The target is L-rhamnose mutarotase from Eubacteriales: MEKRVWTGKILPGKLEEYIRTHQQIWPEMTEALNTQGIHNYTIWNNNDTVIGYYECESLQYADKVKQESEICKRWAELMGGIMVLDAEPETNEIKSYQQIFGHK

The starting nanobody, numbered sequentially along its chain, is: QVQLVESGGGLVQAGGSLRLSCAASGIISSINQMGWYRQAPGKERELVAGIVTKDGSTYYADSVKGRFTISRDNAKNTVYLQMNSLKPEDTAVYYCAAFVFSSFARFYWGQGTQVTVSS

Folding the sequences together gives this model.
Amino acid sequence: MEKRVWTGKILPGKLEEYIRTHQQIWPEMTEALNTQGIHNYTIWNNNDTVIGYYECESLQYADKVKQESEICKRWAELMGGIMVLDAEPETNEIKSYQQIFGHK
Amino acid sequence: QVQLVESGGGLVQAGGSLRLSCAASGIISSINQMGWYRQAPGKERELVAGIVTKDGSTYYADSVKGRFTISRDNAKNTVYLQMNSLKPEDTAVYYCAAFVFSSFARFYWGQGTQVTVSS
């Protein structure tokens, strides 16, 4: 079982749109998440901050499926007008997080 | 790949104005947003202003609203940051950024341009 945490910021004035698009998620996007092997995906918000968490059997596999998915590409284009992911300050990558605790 | 080149930084007295420019080149059709971030000594890099390339909508940090204006020249793939009513608190290295939200989110950064606002 592998896990990912990501964080980002919702663009000013876009919070209602962000929430609406997730509450009315495209059925094809749900299928794309299932094909990636993603489960227990939750997204949390306070002010402009968003935090996402999900689980999968393999992050490498999930990322490969996402990279090849036209639905995930369309979703990414939609999100590109609504939010921005937090960046690592000295690289071209998004900020990454390490798990430091777990309890079943 | 995306390359970003900033220009227009410098030293200015409080209350003055500067205009920053950022020219994008390379695979620019994939850029979803362009914008400006800044980093003062001892602080984290923070968003200043951005523009969504597809619909031209703009957004600003609260600290610069009403004083800074971002705009884009689509023909030249250049974004501008007009900075008016500058304050000493605006002193920072300003970085142009491009956000590409394709298979994986990628950030591209310019080298940064120093803006120093003296009292």

All structures and changes in binding described here come from computation, not experiment.

## Design 1

What happens when the binder takes Q33N in CDR1 and F101Y in CDR3? It is predicted to bind worse. Q33 hydrogen-bonds to the backbone of target G80 and M83, while F101 rests against target A76, M79, G80, M83 and L85. A shorter amide or an added hydroxyl could upset this largely nonpolar site, but the new pose is too uncertain to say.

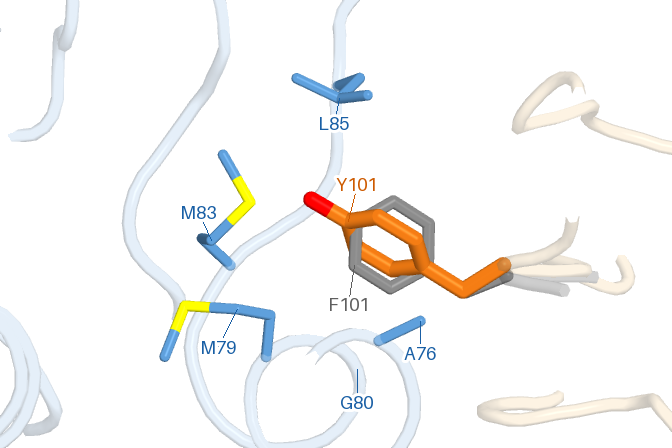
F101Y beside target A76, M79, G80, M83 and L85, with the old side chain gray, the new one orange and the target blue. These views use one predicted model apiece and draw its polar contacts as dashes; some don't hold up in repeat predictions, and the text doesn't count them.

## Design 2

How does Q33T fare alone? The modelled interaction gets much weaker, and no reliable pose emerges. Threonine is probably too short to reach the target backbone as glutamine does.

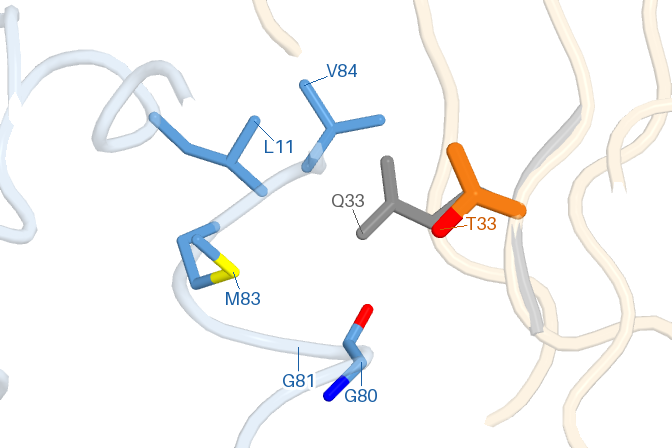
Q33T laid onto the earlier pose, near target G80, M83 and V84.

## Design 3

What does F107L do in CDR3? The design is inferior by the score. F107 lies along target V84, L85, D86 and A87, and its backbone hydrogen-bonds to that of target N92. Leucine may cover this stretch less well than a flat ring, though its placement is uncertain.

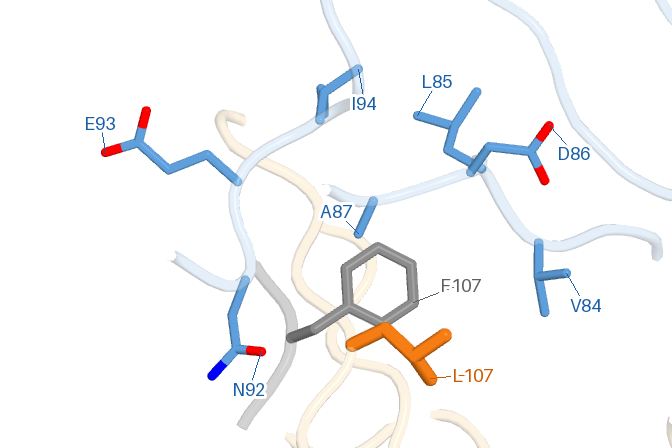
F107L with target V84 to A87 and N92.

## Design 4

Does Y59W in CDR2 change anything? The score is essentially level, so the parent sequence stays. Both rings lean on target loop residues L11 and P12, suggesting that tyrosine already covers this patch adequately.

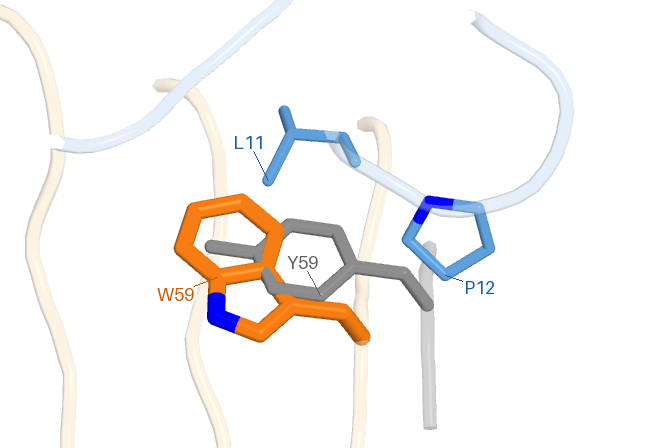
Y59W against target L11 and P12.

## Design 5

What follows from pairing Y59N with F99W in CDR3? The binder is predicted to bind much worse and cannot be placed reliably. One substitution removes the ring from target L11 and P12, and the other enlarges the ring touching target V84. Either could be responsible.

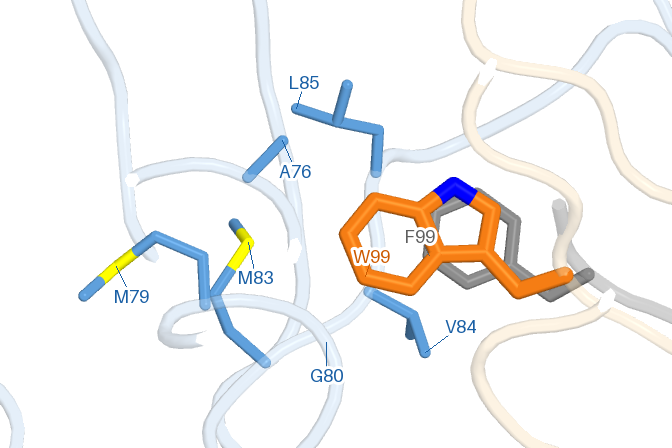
F99W near target M83, V84 and L85.

## Design 6

What is the effect of N32Q in CDR1? Predicted binding is about the same, and the substitution is not kept. N32 grazes target E77 and G80, and glutamine adds only a faint touch on target A76. Elsewhere, gains and losses of contact appear to cancel.

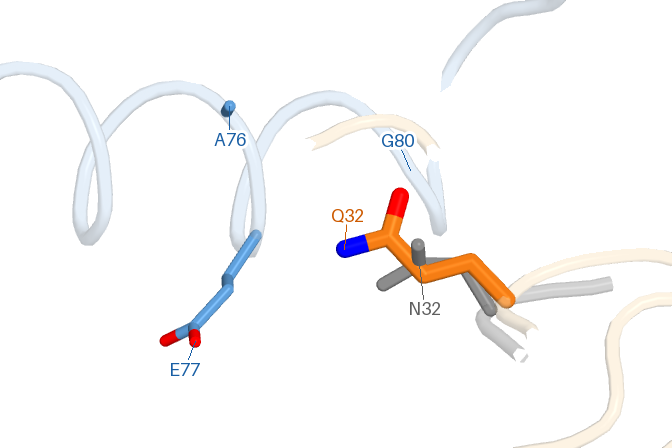
N32Q beside target A76, E77 and G80.

## Design 7

How do N32F and the CDR3 substitution Y108G work together? The design is far inferior by the score, with an uncertain pose. N32 only skims the target helix, and Y108 only brushes target N92. Crowding at 32 or lost loop support at 108 is plausible, but the two cannot be separated here.

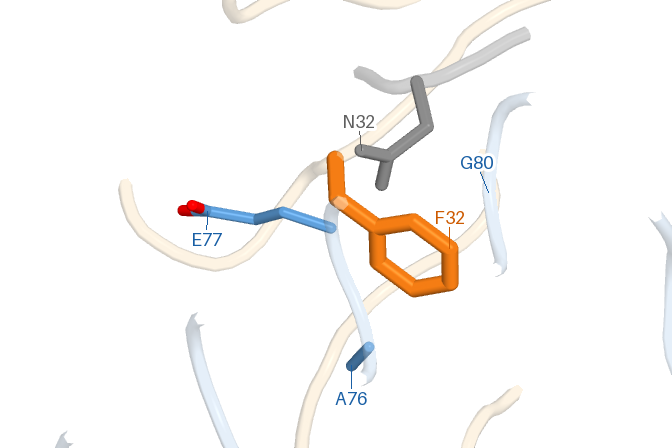
N32F beside target A76, E77 and G80.

## Design 8

What comes of S57E in CDR2? The modelled interaction hardly changes, leaving the parent sequence in place. Glutamate turns a glancing contact with target K14 into a salt bridge, but binder Q33 and V52 lose their close fit against target G80 and G81, respectively. Those losses, or the cost of taking charges away from water, may offset the gain.

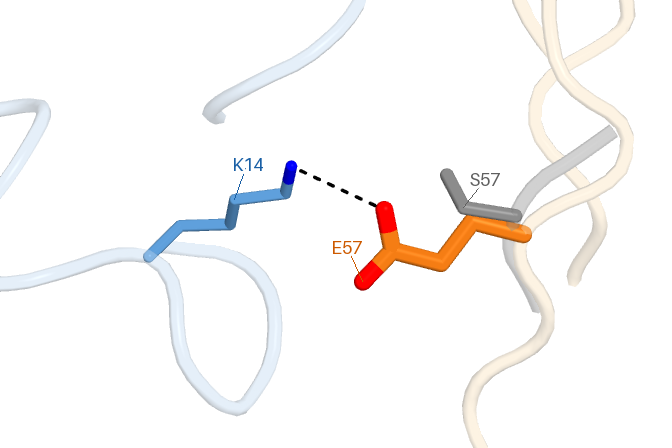
S57E with target K14.

## Design 9

How does the binder respond to F101Q? It is predicted to bind worse. The new pose is doubtful, but a polar amide is probably a poor replacement for a ring lying among target A76, M79, M83 and L85.

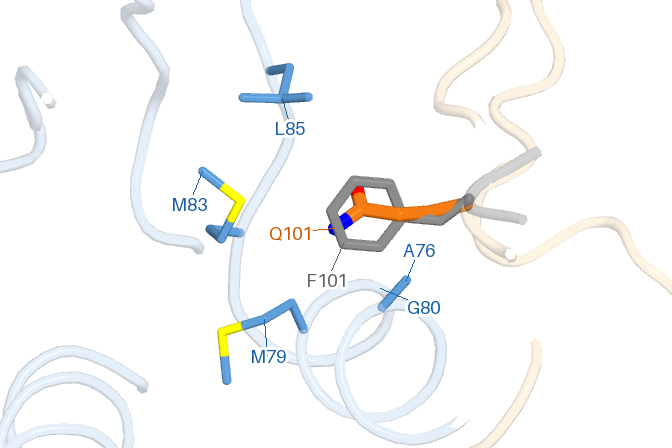
F101Q among target A76, M79, G80, M83 and L85.

## Design 10

What if S103G accompanies F107L in CDR3? The modelled interaction becomes far weaker, with no dependable pose. The drop exceeds that of F107L alone, suggesting that glycine adds a cost, perhaps by loosening the loop or giving up the serine's contact with target Q67.

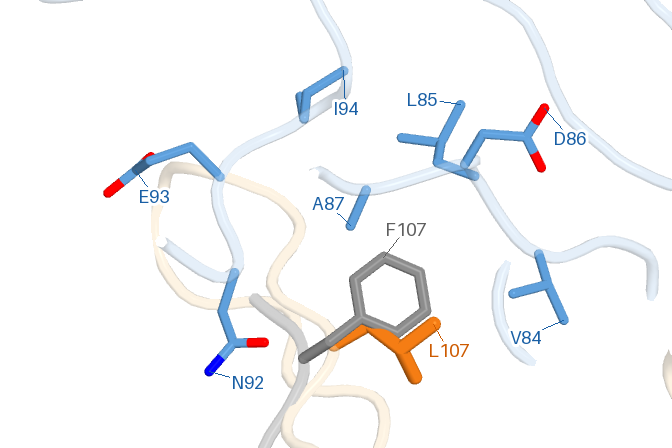
F107L near target V84 to A87 and N92.

## Design 11

Where does combining F101Y and F107L lead? The design is inferior by the score, and its placement is unresolved. The pair alters rings on both the target's helix and its strand. Since F107L alone gives a comparable drop, this says little about tyrosine at 101.

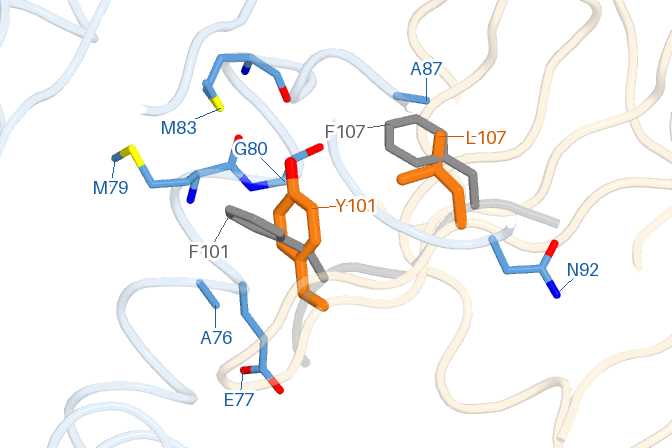
F101Y and F107L with target A76, M79, G80, M83, A87 and N92.

## Design 12

What about F101L with F107G? This design is predicted to bind far worse. Both rings disappear, so much of the nonpolar cover over target A76 to A87 is probably lost. With an uncertain pose and two substitutions, neither one's share is known.

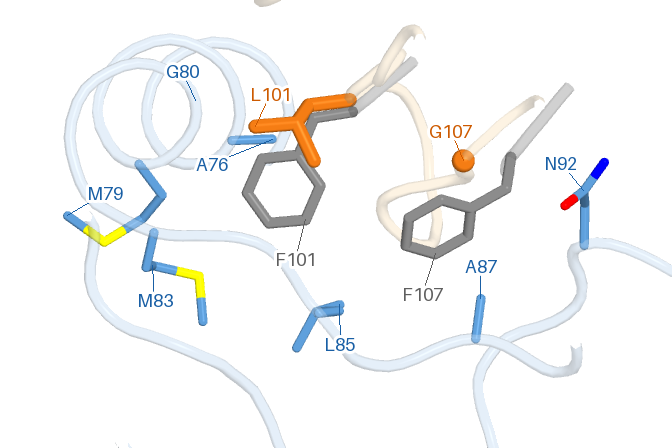
F101L and F107G with target A76, M79, M83, L85, A87 and N92.

## Design 13

Does Y108V matter on its own? The modelled interaction weakens sharply, and the pose becomes unreliable. Y108 has only a marginal contact with target N92, which does not explain the loss. Its ring may instead support the shape of CDR3.

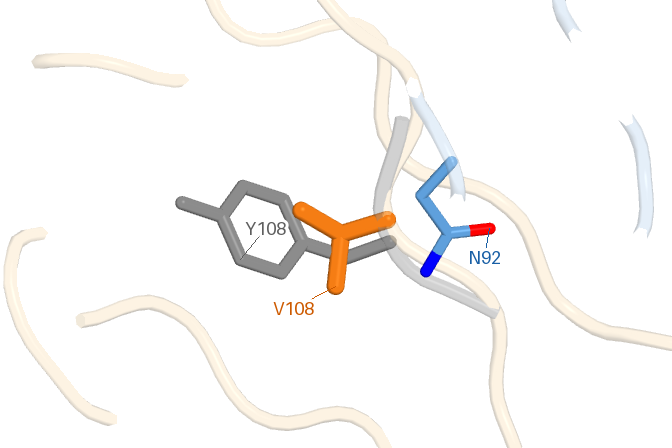
Y108V near target N92.

## Design 14

What results from S102W in CDR3? The design is predicted to bind better and becomes the parent sequence. Serine only grazes target A76, whereas tryptophan spreads across target Q67, C72, K73 and A76. The broad indole probably fills unused helical surface, outweighing binder F107's lost contacts with target L85 and D86.

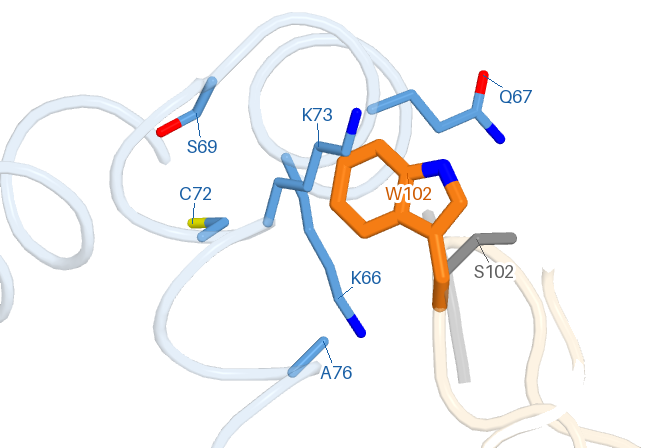
S102W against target Q67, C72, K73 and A76.

## Design 15

How does F99R fare in this parent sequence? It is far inferior by the score and yields no trustworthy pose. F99 now touches both V84 and L85 on the target strand, and these hydrocarbon side chains probably offer nothing to compensate arginine's charge.

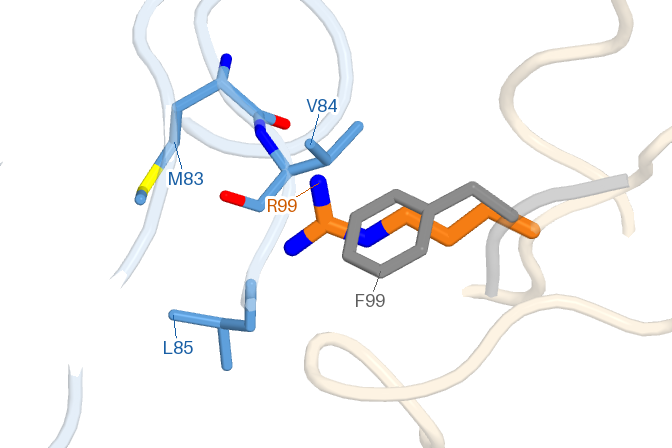
F99R laid onto the earlier pose, near target M83, V84 and L85.

## Design 16

What does A105G do in CDR3? The modelled interaction gets stronger, and the substitution joins the parent sequence. Alanine's contacts with target L85 and I94 fade, but binder S103 gains a hydrogen bond to target K66 through backbone atoms. Glycine's flexibility may let the loop settle more favorably.

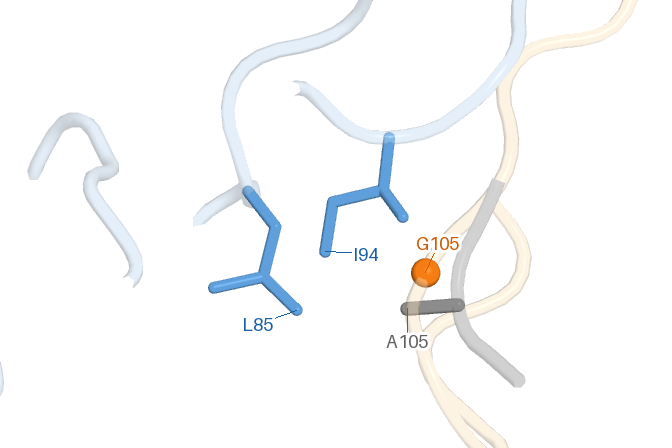
A105G near target L85 and I94.

## Design 17

What does N32Q do with W102 and G105 present? The design is predicted to bind much worse and is set aside. Glutamine keeps the contact with target G80 and adds hydrogen bonds to the backbone of target A76 and E77. However, binder Q33, L47 and V52 lose contact with target L11, P12 and G81, respectively. A substitution that was neutral earlier may now nudge the binder out of position.

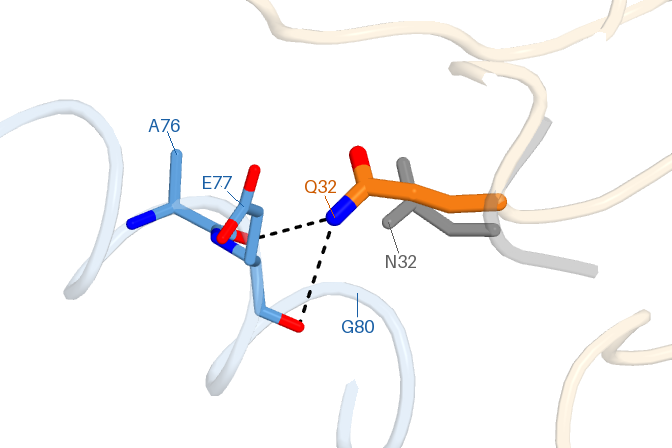
N32Q with target A76, E77 and G80.

## Design 18

How do F104M and F107W combine in CDR3? The design is superior by the score, and both substitutions are kept. Methionine preserves the contact with target D63. Tryptophan retains target V84, reaches A87, hydrogen-bonds to the L85 backbone and pairs its own backbone with that of N92. Binder F101 loses target L85, and binder W109 loses a hydrogen bond to target N92. An indole, both broad and able to donate a hydrogen bond, plausibly suits this strand edge, but neither substitution is tested alone.

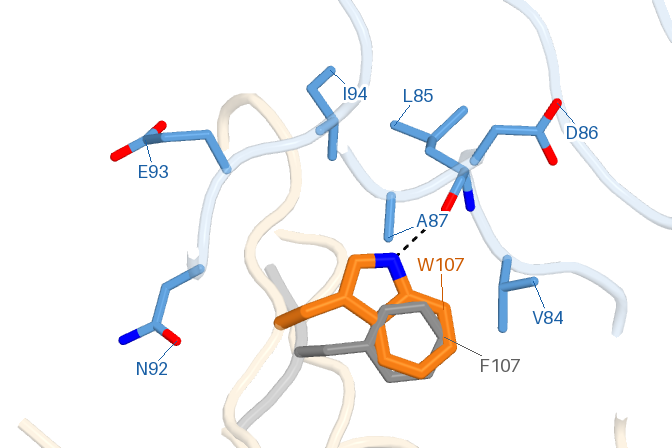
F107W with target V84, L85, A87 and N92.

## What the predictions favor

The best design carries S102W, F104M, A105G and F107W. It is predicted to bind far better than the start, with a confidently modelled interface: QVQLVESGGGLVQAGGSLRLSCAASGIISSINQMGWYRQAPGKERELVAGIVTKDGSTYYADSVKGRFTISRDNAKNTVYLQMNSLKPEDTAVYYCAAFVFWSMGRWYWGQGTQVTVSS

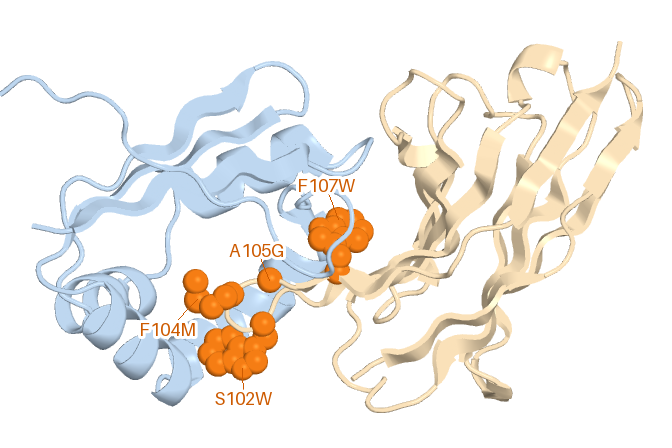
The final complex, with the target pale blue, the binder pale orange and the changed side chains as orange spheres.

The predictions favor an aromatic CDR3 spanning the target's helical surface and neighboring strand. F101 and W102 cover the region around target A76, F99 meets target V84 and L85, and a large ring at 107 follows the strand toward target A87. Glycine suits binder position 105, and methionine at 104 works alongside W107.

Outside CDR3, the binder does best keeping Q33 for its reach to the target backbone at G80 and M83, asparagine at 32, and a ring at 59 over target L11 and P12.

The substitutions to avoid are threonine at 33, arginine at 99, glutamine at 101, leucine at 107 and valine at 108, and probably glycine at 103. An added salt bridge or hydrogen bond need not improve predicted binding when contacts elsewhere are lost.